# Mutating a minibinder against Tum1

The target is the probable 3-mercaptopyruvate sulfurtransferase Tum1 of Schizosaccharomyces pombe.

Target sequence: MFSVGKKISFILPIKGVLQKLKDNAQKTVLLDATWYLPTDTKNGKKEYLESRLPGAQYFDIDEAKDHKNPLPHMLPPADEFASYVGKLGIDRNTNVIIYDRKGFFSSPRVFWTFKVFGHEHVFLFPNAFNAWKTEGLELETGEPRTPKPVVYEGAKLNKDLVASFDDIVKVIESPDAAGVHIVDARAHERFLGNVPESRPGLASGHIPTSINIPFTETTAAGITAPKPEEDLEKVFSSHGLTDKSVPIITSCGSGVTASVLFAALKECGFKDVRVYDESWSGYGKRANEDSSLLATGP

Starting minibinder sequence: DKTVRIRIEGLSPELLRKFAEEVQRIAEKYGVKVEIRVEGDTIEIELKGLSEDTAEWLIFELRWLAYELGIKVEVEFRKE

Co-folded model of the target and the binder:
């Protein structure tokens, strides 16, 4: 017997955010997940320290990672995740609402991270600063509020949301039998293999059998919000993604923009979506040494 | 109104053309006028008539595009 899952939107408009903040029965924590490219002149933590949504805590993607892994942005061990979010005042029953200053850019990565460790009460707030301003609400400035640390219990990696390199190899070795779509969120020219990778030792190209949906196809202009669901469905169907029961693995350069696709696919009701956390940073090294792992062109 | 100037050096002709095409597409998305000048391996791009908000969003997209393509870019604002 299969069940038709009730569609639950984890993407909250400002009225939904304000309702949860007013609810005294269940603690809510706002997380500022703002992250910028290393080449950007802006710094997300510096901006957070200057101003933030009232009571927001900062989630640093570059700190909450596997420090023993040389690949960028890899998921931390479960106990380190628990320790990190516990210091922010987040336990398993806390509602977590995540925003970033761009709107829908780095916050999906943090959303996915919480889902991976089994946190059910996690939500995205796109276009947060514009929405806050439009409602006539004030930002918090000055010293950030200090949360009371709590113990986060029961963090355990959910393998149903993470793809490994071995999972990728199984797909490319038997694509018809696997029945899995690999979706690449990178820019089209990187996917084609027409530009060199910025990191040394990475092949130029893509995972064989994968399709390219640059993540900006799923966002509003300025990367401020996801597209409306109807438009997202058109984006995915134009790339052959119509059967929502077919498993999908998203990939990109390092796992940040693959999480944008993860969130967009889940909003559209795709049932089985995983992120390949290593993404091209790990895969591209292997593909540089083994041409059977590399495809180029359309 | 603001003007954004982008200068890139040392790119192949093919990559310069592809980057310029993407800049043109982004400028059209925002309804912004673009002027492009190519001298050898150097491209200069000037985007005029930007509000402060549009300039901020456009610069973010251009920096992301440059990052994705492995391009180093210098961005300069000019007040008009």
């Amino acid at each position: 017997m299969f069940s038709v899952g009730k569609k639950i939107s984890f993407i909250l408009p400002i009225k939904g955010v304000l309702q949860k903040l007013k609810d005294n029965a269940q603690k809510t924590v706002l997380l500022d997940a703002t992250w910028y490219l290393p080449t950007d002149t802006k710094n997300g933590k510096k901006e957070y320290l200057e101003s933030r949504l009232p009571g927001a805590q900062y989630f640093d993607i570059d700190e909450a990672k596997d420090h023993k892994n040389p690949l960028p942005h890899m998921l931390p061990p479960a106990d380190e995740f628990a320790s990190y979010v516990g210091k922010l005042g987040i336990d398993r029953n806390t509602n977590v609402i995540i925003y970033d200053r761009k709107g829908f850019f780095s916050s999906p990565r943090v959303f996915w991270t919480f889902k991976v460790f089994g946190h059910e009460h996690v939500f995205l707030f796109p276009n947060a600063f514009n929405a806050w301003k439009t409602e006539g609400l004030e930002l918090e400035t000055g010293e950030p509020r200090t949360p009371k640390p709590v113990v986060y219990e029961g963090a355990k990696l959910n393998k149903d949301l993470v793809a490994s390199f071995d999972d990728i190899v199984k797909v490319i070795e038997s694509p018809d039998a696997a029945g899995v779509h690999i979706v690449d969120a990178r820019a089209h020219e990187r996917f084609l293999g027409n530009v060199p990778e910025s990191r040394p030792g990475l092949a130029s190209g893509h995972i064989p059998t994968s399709i390219n949906i640059p993540f900006t196809e799923t966002t509003a202009a300025g990367i401020t919000a996801p597209k409306p669901e109807e438009d997202l469905e058109k984006v995915f169907s134009s790339h052959g993604l119509t059967d929502k029961s077919v498993p999908i693995i998203t990939s990109c350069g390092s796992g940040v923009t693959a999480s944008v696709l993860f969130a967009a696919l889940k909003e559209c009701g795709f049932k089985d979506v995983r992120v390949y956390d290593e993404s091209w940073s790990g895969y591209g090294k292997r593909a540089n040494e083994d041409s059977s792992l590399l495809a180029t062109g359309p | 109104d603001k003007t954004v100037r982008i200068r890139i050096e040392g790119l192949s002709p093919e990559l310069l053309r592809k980057f310029a095409e993407e800049v043109q597409r982004i400028a059209e998305k925002y309804g912004v006028k673009v002027e492009i000048r190519v001298e050898g391996d150097t491209i200069e791009i000037e985007l005029k008539g930007l509000s402060e908000d549009t300039a901020e969003w456009l610069i973010f997209e251009l920096r992301w595009l440059a990052y994705e393509l492995g391009i180093k870019v210098e961005v300069e604002f000019r007040k008009e």

All structures and binding effects described here come from computational prediction, not from measurement.

## 1. Variant T3Y

Binder Thr3, in strand 1, has no assignable contacts, because the starting design cannot be placed reliably on the target. Taken alone, the T3Y variant is predicted to bind about as well as the parent. Its placement is just as uncertain, and the mutation is dropped.

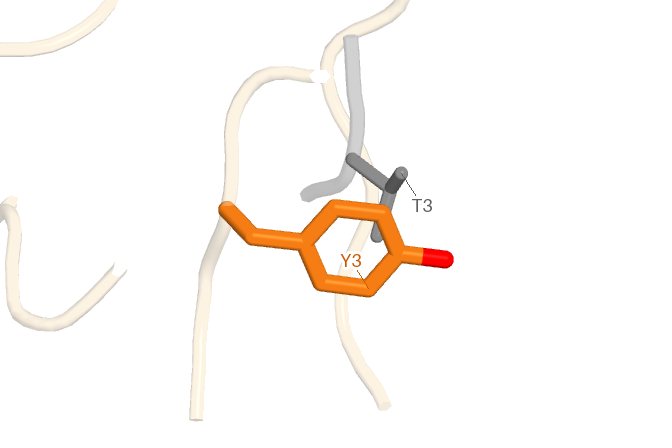
T3Y, with no target residue near enough to draw; close-ups show old side chains in gray, new ones in orange and target residues in blue. Dashes in these pictures mark polar contacts in a single prediction; the text goes by what most predictions agree on, which may be fewer bonds.

## 2. Variant S12D, E61Y

Binder Ser12 lies in a loop and Glu61 in helix 2, neither with a defined partner. The prediction is that S12D with E61Y greatly strengthens binding, and this variant becomes the parent.

The binder now settles into place, with Tyr61 against target Thr216 and Asp12 making no lasting contact. An aromatic ring is plausibly easier to bury than a carboxylate, although neither mutation is tested alone.

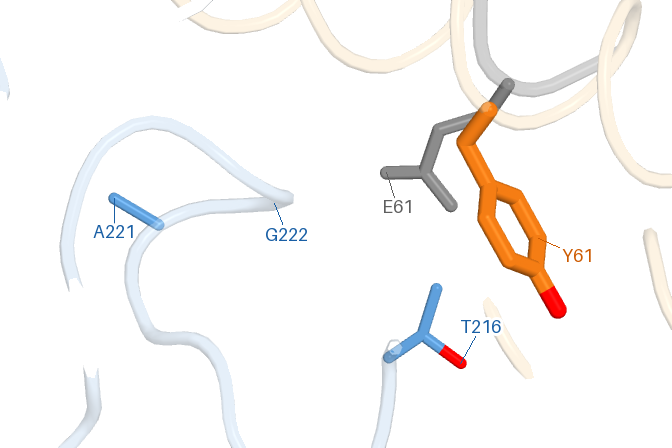
E61Y with target Thr216, Ala221 and Gly222.

## 3. Variant V75I

Binder Val75, in strand 4, has no stable contact with the target. The modelled binding of V75I is on par with that of the parent, which stays. Isoleucine finds no partner either, and packing shifts elsewhere bring no net gain.

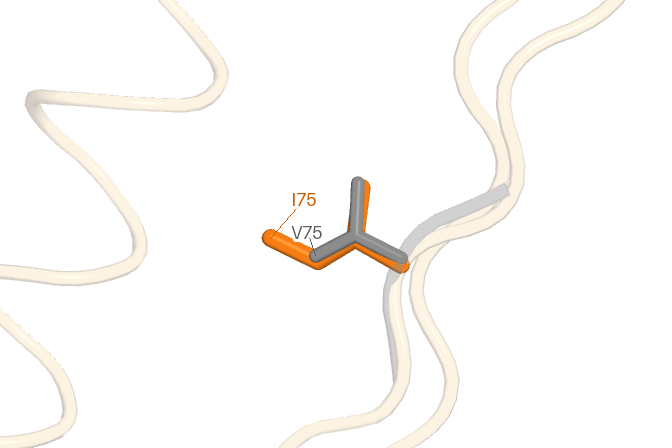
V75I, with no target residue close enough to show.

## 4. Variant E68W

Binder Glu68, in helix 2, lies against target Arg186, Ala187 and Arg190, hydrogen-bonding to the Ala187 backbone and forming a salt bridge with Arg190. E68W is predicted to strongly disfavor complex formation and is discarded.

The binder no longer has a reliable placement. Tryptophan is bulky and uncharged, so it probably cannot stand in for a carboxylate at this polar site.

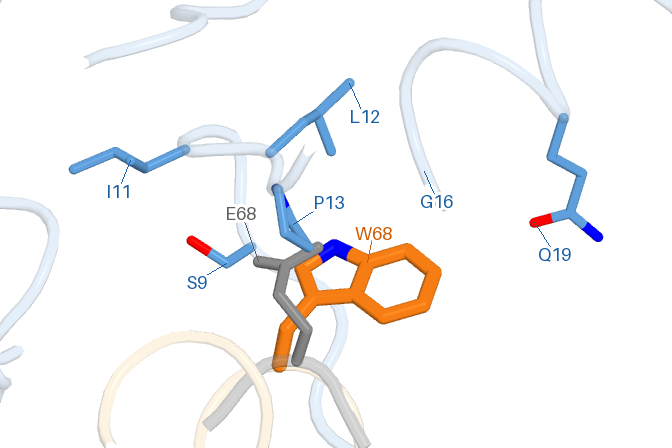
E68W, with the parent overlaid on the new pose, near target Ser9, Ile11, Leu12, Pro13, Gly16 and Gln19.

## 5. Variant T3Y, D53Y

Binder Thr3 has no regular target partner, while Asp53, in helix 2, only grazes target Asn130. The T3Y, D53Y variant is expected to bind more tightly than the parent, and replaces it.

Tyr53 hydrogen-bonds to target Asn127 and rests against Asn127, Asn130 and Thr224, whereas Tyr3 stays unengaged. Elsewhere, binder Arg63 gains a salt bridge with target Asp40, while Trp64 and Tyr67 lose contact with target Arg186 and Pro38, respectively. The longer reach of Tyr53 may help, but the gain belongs to the pair.

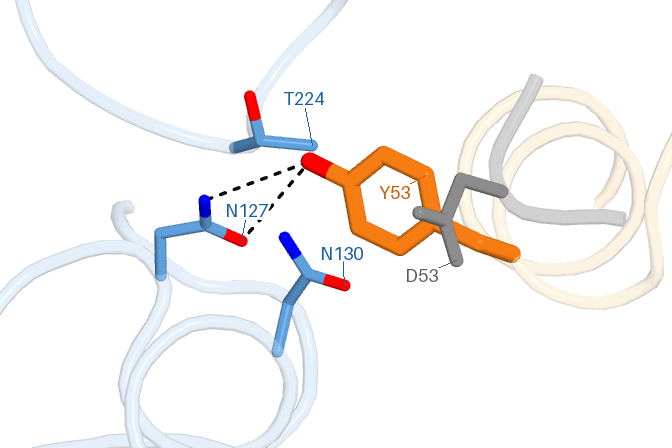
D53Y with target Asn127, Asn130 and Thr224.

## 6. Variant W57N, F60E

In binder helix 2, Trp57 covers target Ala221, Gly222 and Thr224, and Phe60 meets target Tyr36, Phe105 and Ile223. The expectation is that W57N with F60E weakens binding, so the parent stays.

Asn57 keeps only target Thr224. Glu60 touches target Ile223 and forms salt bridges with Lys42 and Lys102, but sits near the target's like-charged Asp40. Lost aromatic packing and this repulsion probably outweigh the new ion pairs.

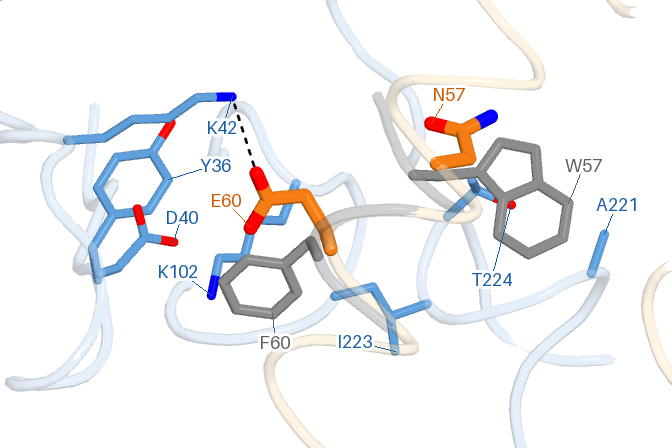
F60E and W57N with target Tyr36, Asp40, Lys42, Lys102, Ala221, Ile223 and Thr224.

## 7. Variant Y53W

Binder Tyr53 hydrogen-bonds to target Asn127 and also contacts Asn130 and Thr224. For Y53W, computed binding is level with the parent's, and tyrosine is retained.

Trp53 keeps the hydrogen bond and reaches target Ala221, while binder Arg63 loses its salt bridge. Either large, partly polar ring seems to suit this patch.

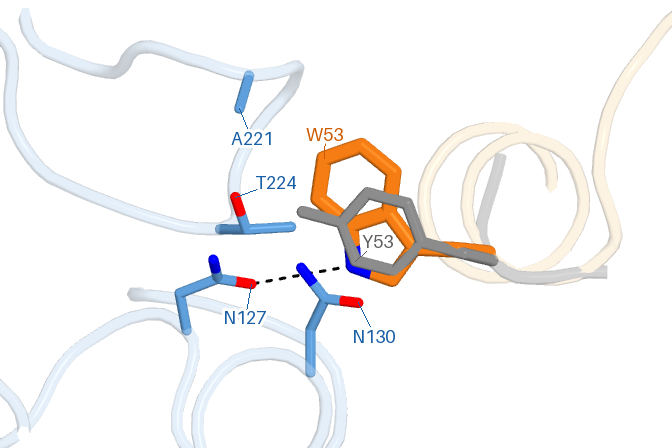
Y53W with target Asn127, Asn130, Ala221 and Thr224.

## 8. Variant D12N, Y53W

Binder Asp12 lacks a steady partner, and Tyr53 lies on target Asn127, Asn130 and Thr224. D12N with Y53W is predicted to leave complex formation about the same, and neither is kept.

Trp53 covers the same residues without the hydrogen bond, and binder Arg63 again loses its salt bridge. This suggests that neither polar interaction is essential.

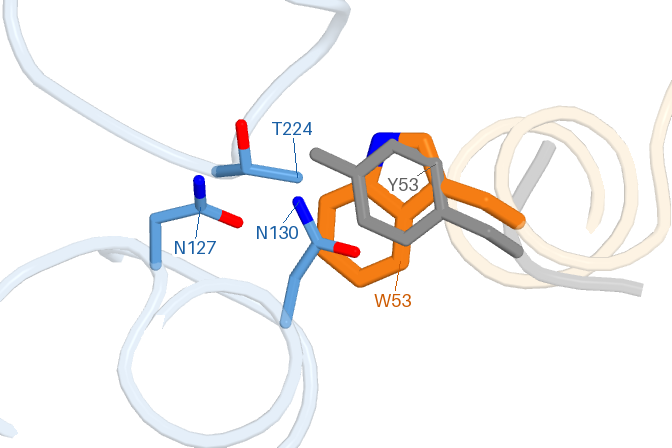
Y53W with target Asn127, Asn130 and Thr224.

## 9. Variant R37Y, T42K, L69M

Binder Arg37 (strand 2) and Thr42 (strand 3) make no lasting target contact, while Leu69 (helix 2) leans on target Glu189. The R37Y, T42K, L69M variant is predicted to bind more tightly and becomes the parent.

Met69 still meets Glu189, the strand positions remain unengaged, and binder Tyr67 regains target Pro38. These small changes do not clearly explain the gain or single out a mutation.

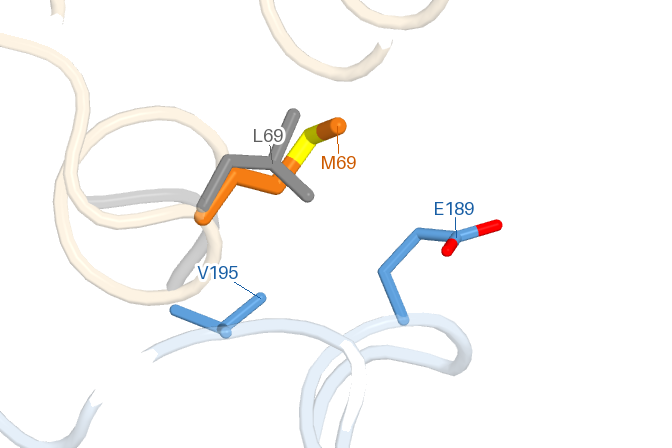
L69M with target Glu189 and Val195.

## 10. Variant K29E, D41G

Binder Lys29, in helix 1, and Asp41, in a loop, have no consistent target partners. The prediction is that K29E with D41G leaves binding essentially unchanged. The replacements are equally uninvolved, and the parent stays.

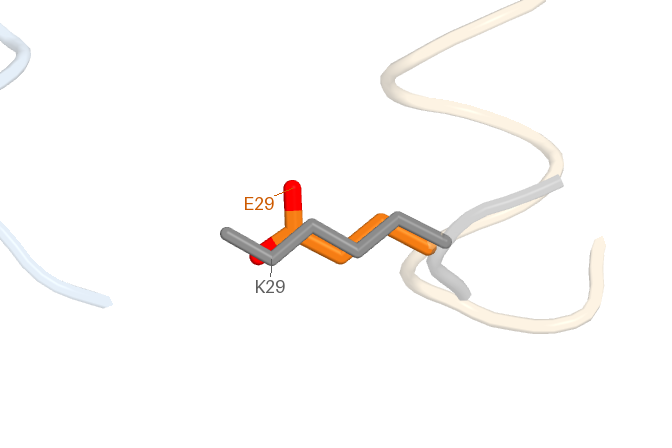
K29E, with no target residue within drawing range.

## 11. Variant K29E, K33E, S51D

Like Lys29, binder Lys33 (strand 2) and Ser51 (a loop) make no stable target contact. With K29E, K33E and S51D, modelled binding roughly matches the parent's, so none is adopted. The added negative charge probably matters little because none of the new residues engages the target.

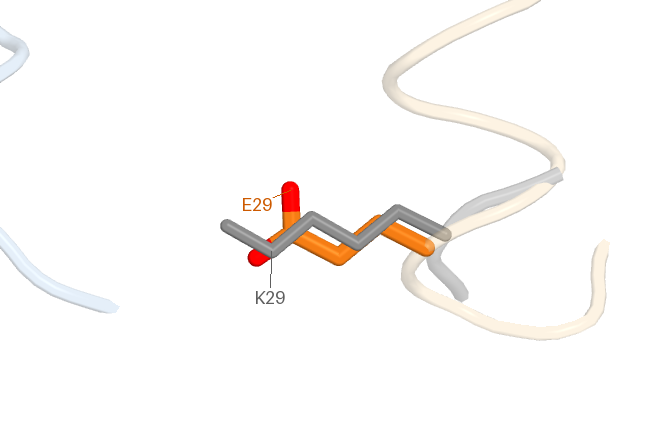
K29E, with no target residue close enough to appear.

## 12. Variant L15T, W64I, E68N

Binder Leu15, in helix 1, touches target Glu189 and Val195. In helix 2, Trp64 nestles among target Leu37, Phe105, Ala187, Phe215 and Thr216, and Glu68 holds target Ala187 and Arg190. Together, L15T, W64I and E68N are expected to strongly disfavor complex formation, and are rejected.

No dependable binding position remains. Smaller side chains likely give up hydrophobic packing, and asparagine cannot form the salt bridge. Removing Glu68 echoes variant 4, but each mutation's share here is unknown.

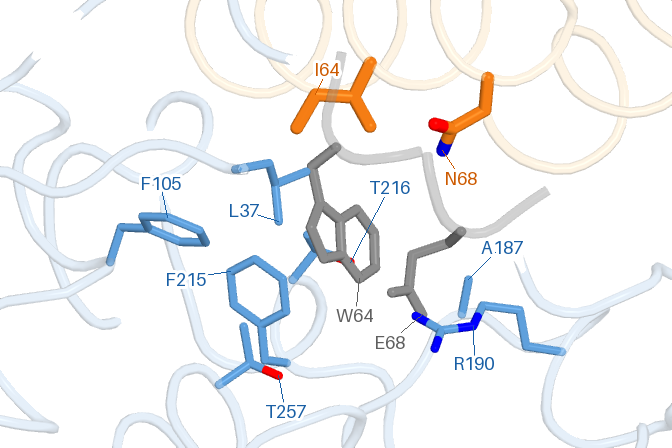
W64I and E68N with target Leu37, Phe105, Ala187, Arg190, Phe215, Thr216 and Thr257.

## 13. Variant L11M, V32I

Binder Leu11 and Val32 are loop residues without steady target partners. The L11M, V32I variant is computed to bind about as tightly as the parent, which is retained. Neither new residue engages the target, and contact shifts elsewhere, such as binder Tyr30 trading packing on target Ala221 for a hydrogen bond to the Gly222 backbone, appear neutral overall.

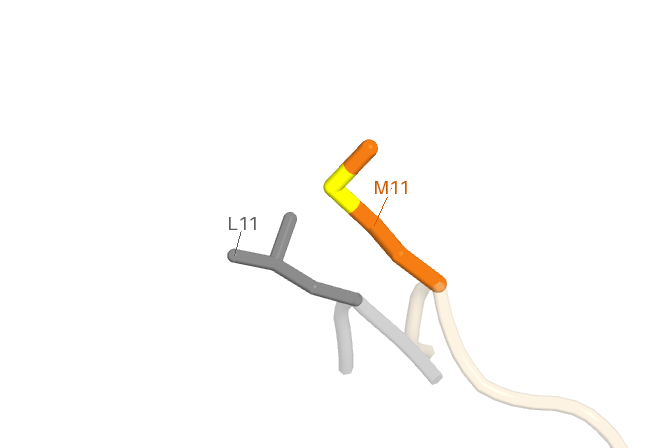
L11M, with no target residue near enough to show.

## 14. Variant K29E

Binder Lys29, with no lasting target contact, is now mutated alone. The expectation is that K29E leaves binding much as it is, and it is not kept. Binder Phe60 picks up target Leu37, but Glu29 finds no partner, consistent with variants 10 and 11.

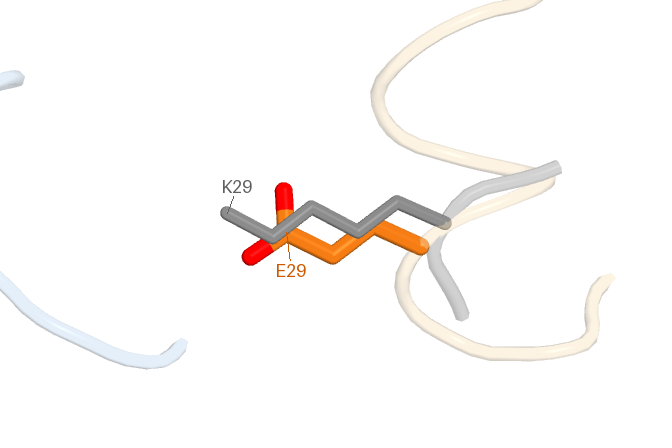
K29E, with no target residue close enough to draw.

## What the target wants from a binder

The best design is variant 9, which carries T3Y, S12D, R37Y, T42K, D53Y, E61Y and L69M. It is predicted to bind far better than the start, through a confidently modelled interface.

Final sequence: DKYVRIRIEGLDPELLRKFAEEVQRIAEKYGVKVEIYVEGDKIEIELKGLSEYTAEWLIFYLRWLAYEMGIKVEVEFRKE

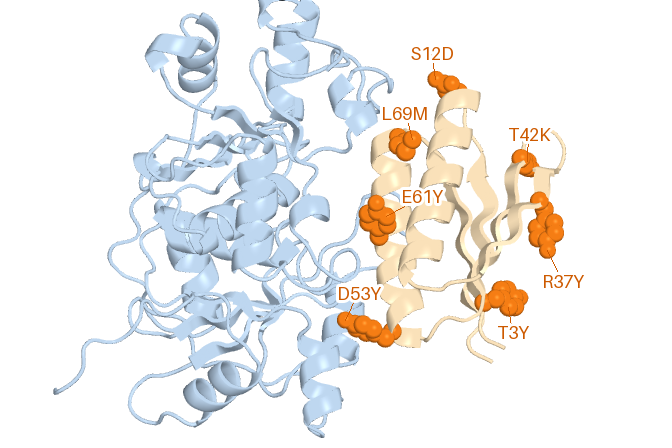
The final complex, with the target pale blue, the binder pale orange and side chains that differ from the start as orange spheres.

The predictions favor an aromatic face on binder helix 2. Phe60 and Trp64 cover hydrophobic surface around target Phe105, Trp57 lies on the target loop from Ala221 to Thr224, Tyr61 meets target Thr216, and Tyr67 covers target Leu37 to Thr39. Position 53 accepts tyrosine or tryptophan beside target Asn127 and Asn130.

They also favor glutamate at binder position 68, paired with target Arg190 and the Ala187 backbone. Binder Leu15 and Met69 add nonpolar packing on target Glu189, with which binder Lys18 forms a salt bridge. The bridge from binder Arg63 to target Asp40 appears dispensable.

The predictions argue against replacing Glu68 or trading the central aromatic rings for smaller or charged side chains, although those trades are tested only in combination. Mutations confined to positions outside the interface make little predicted difference.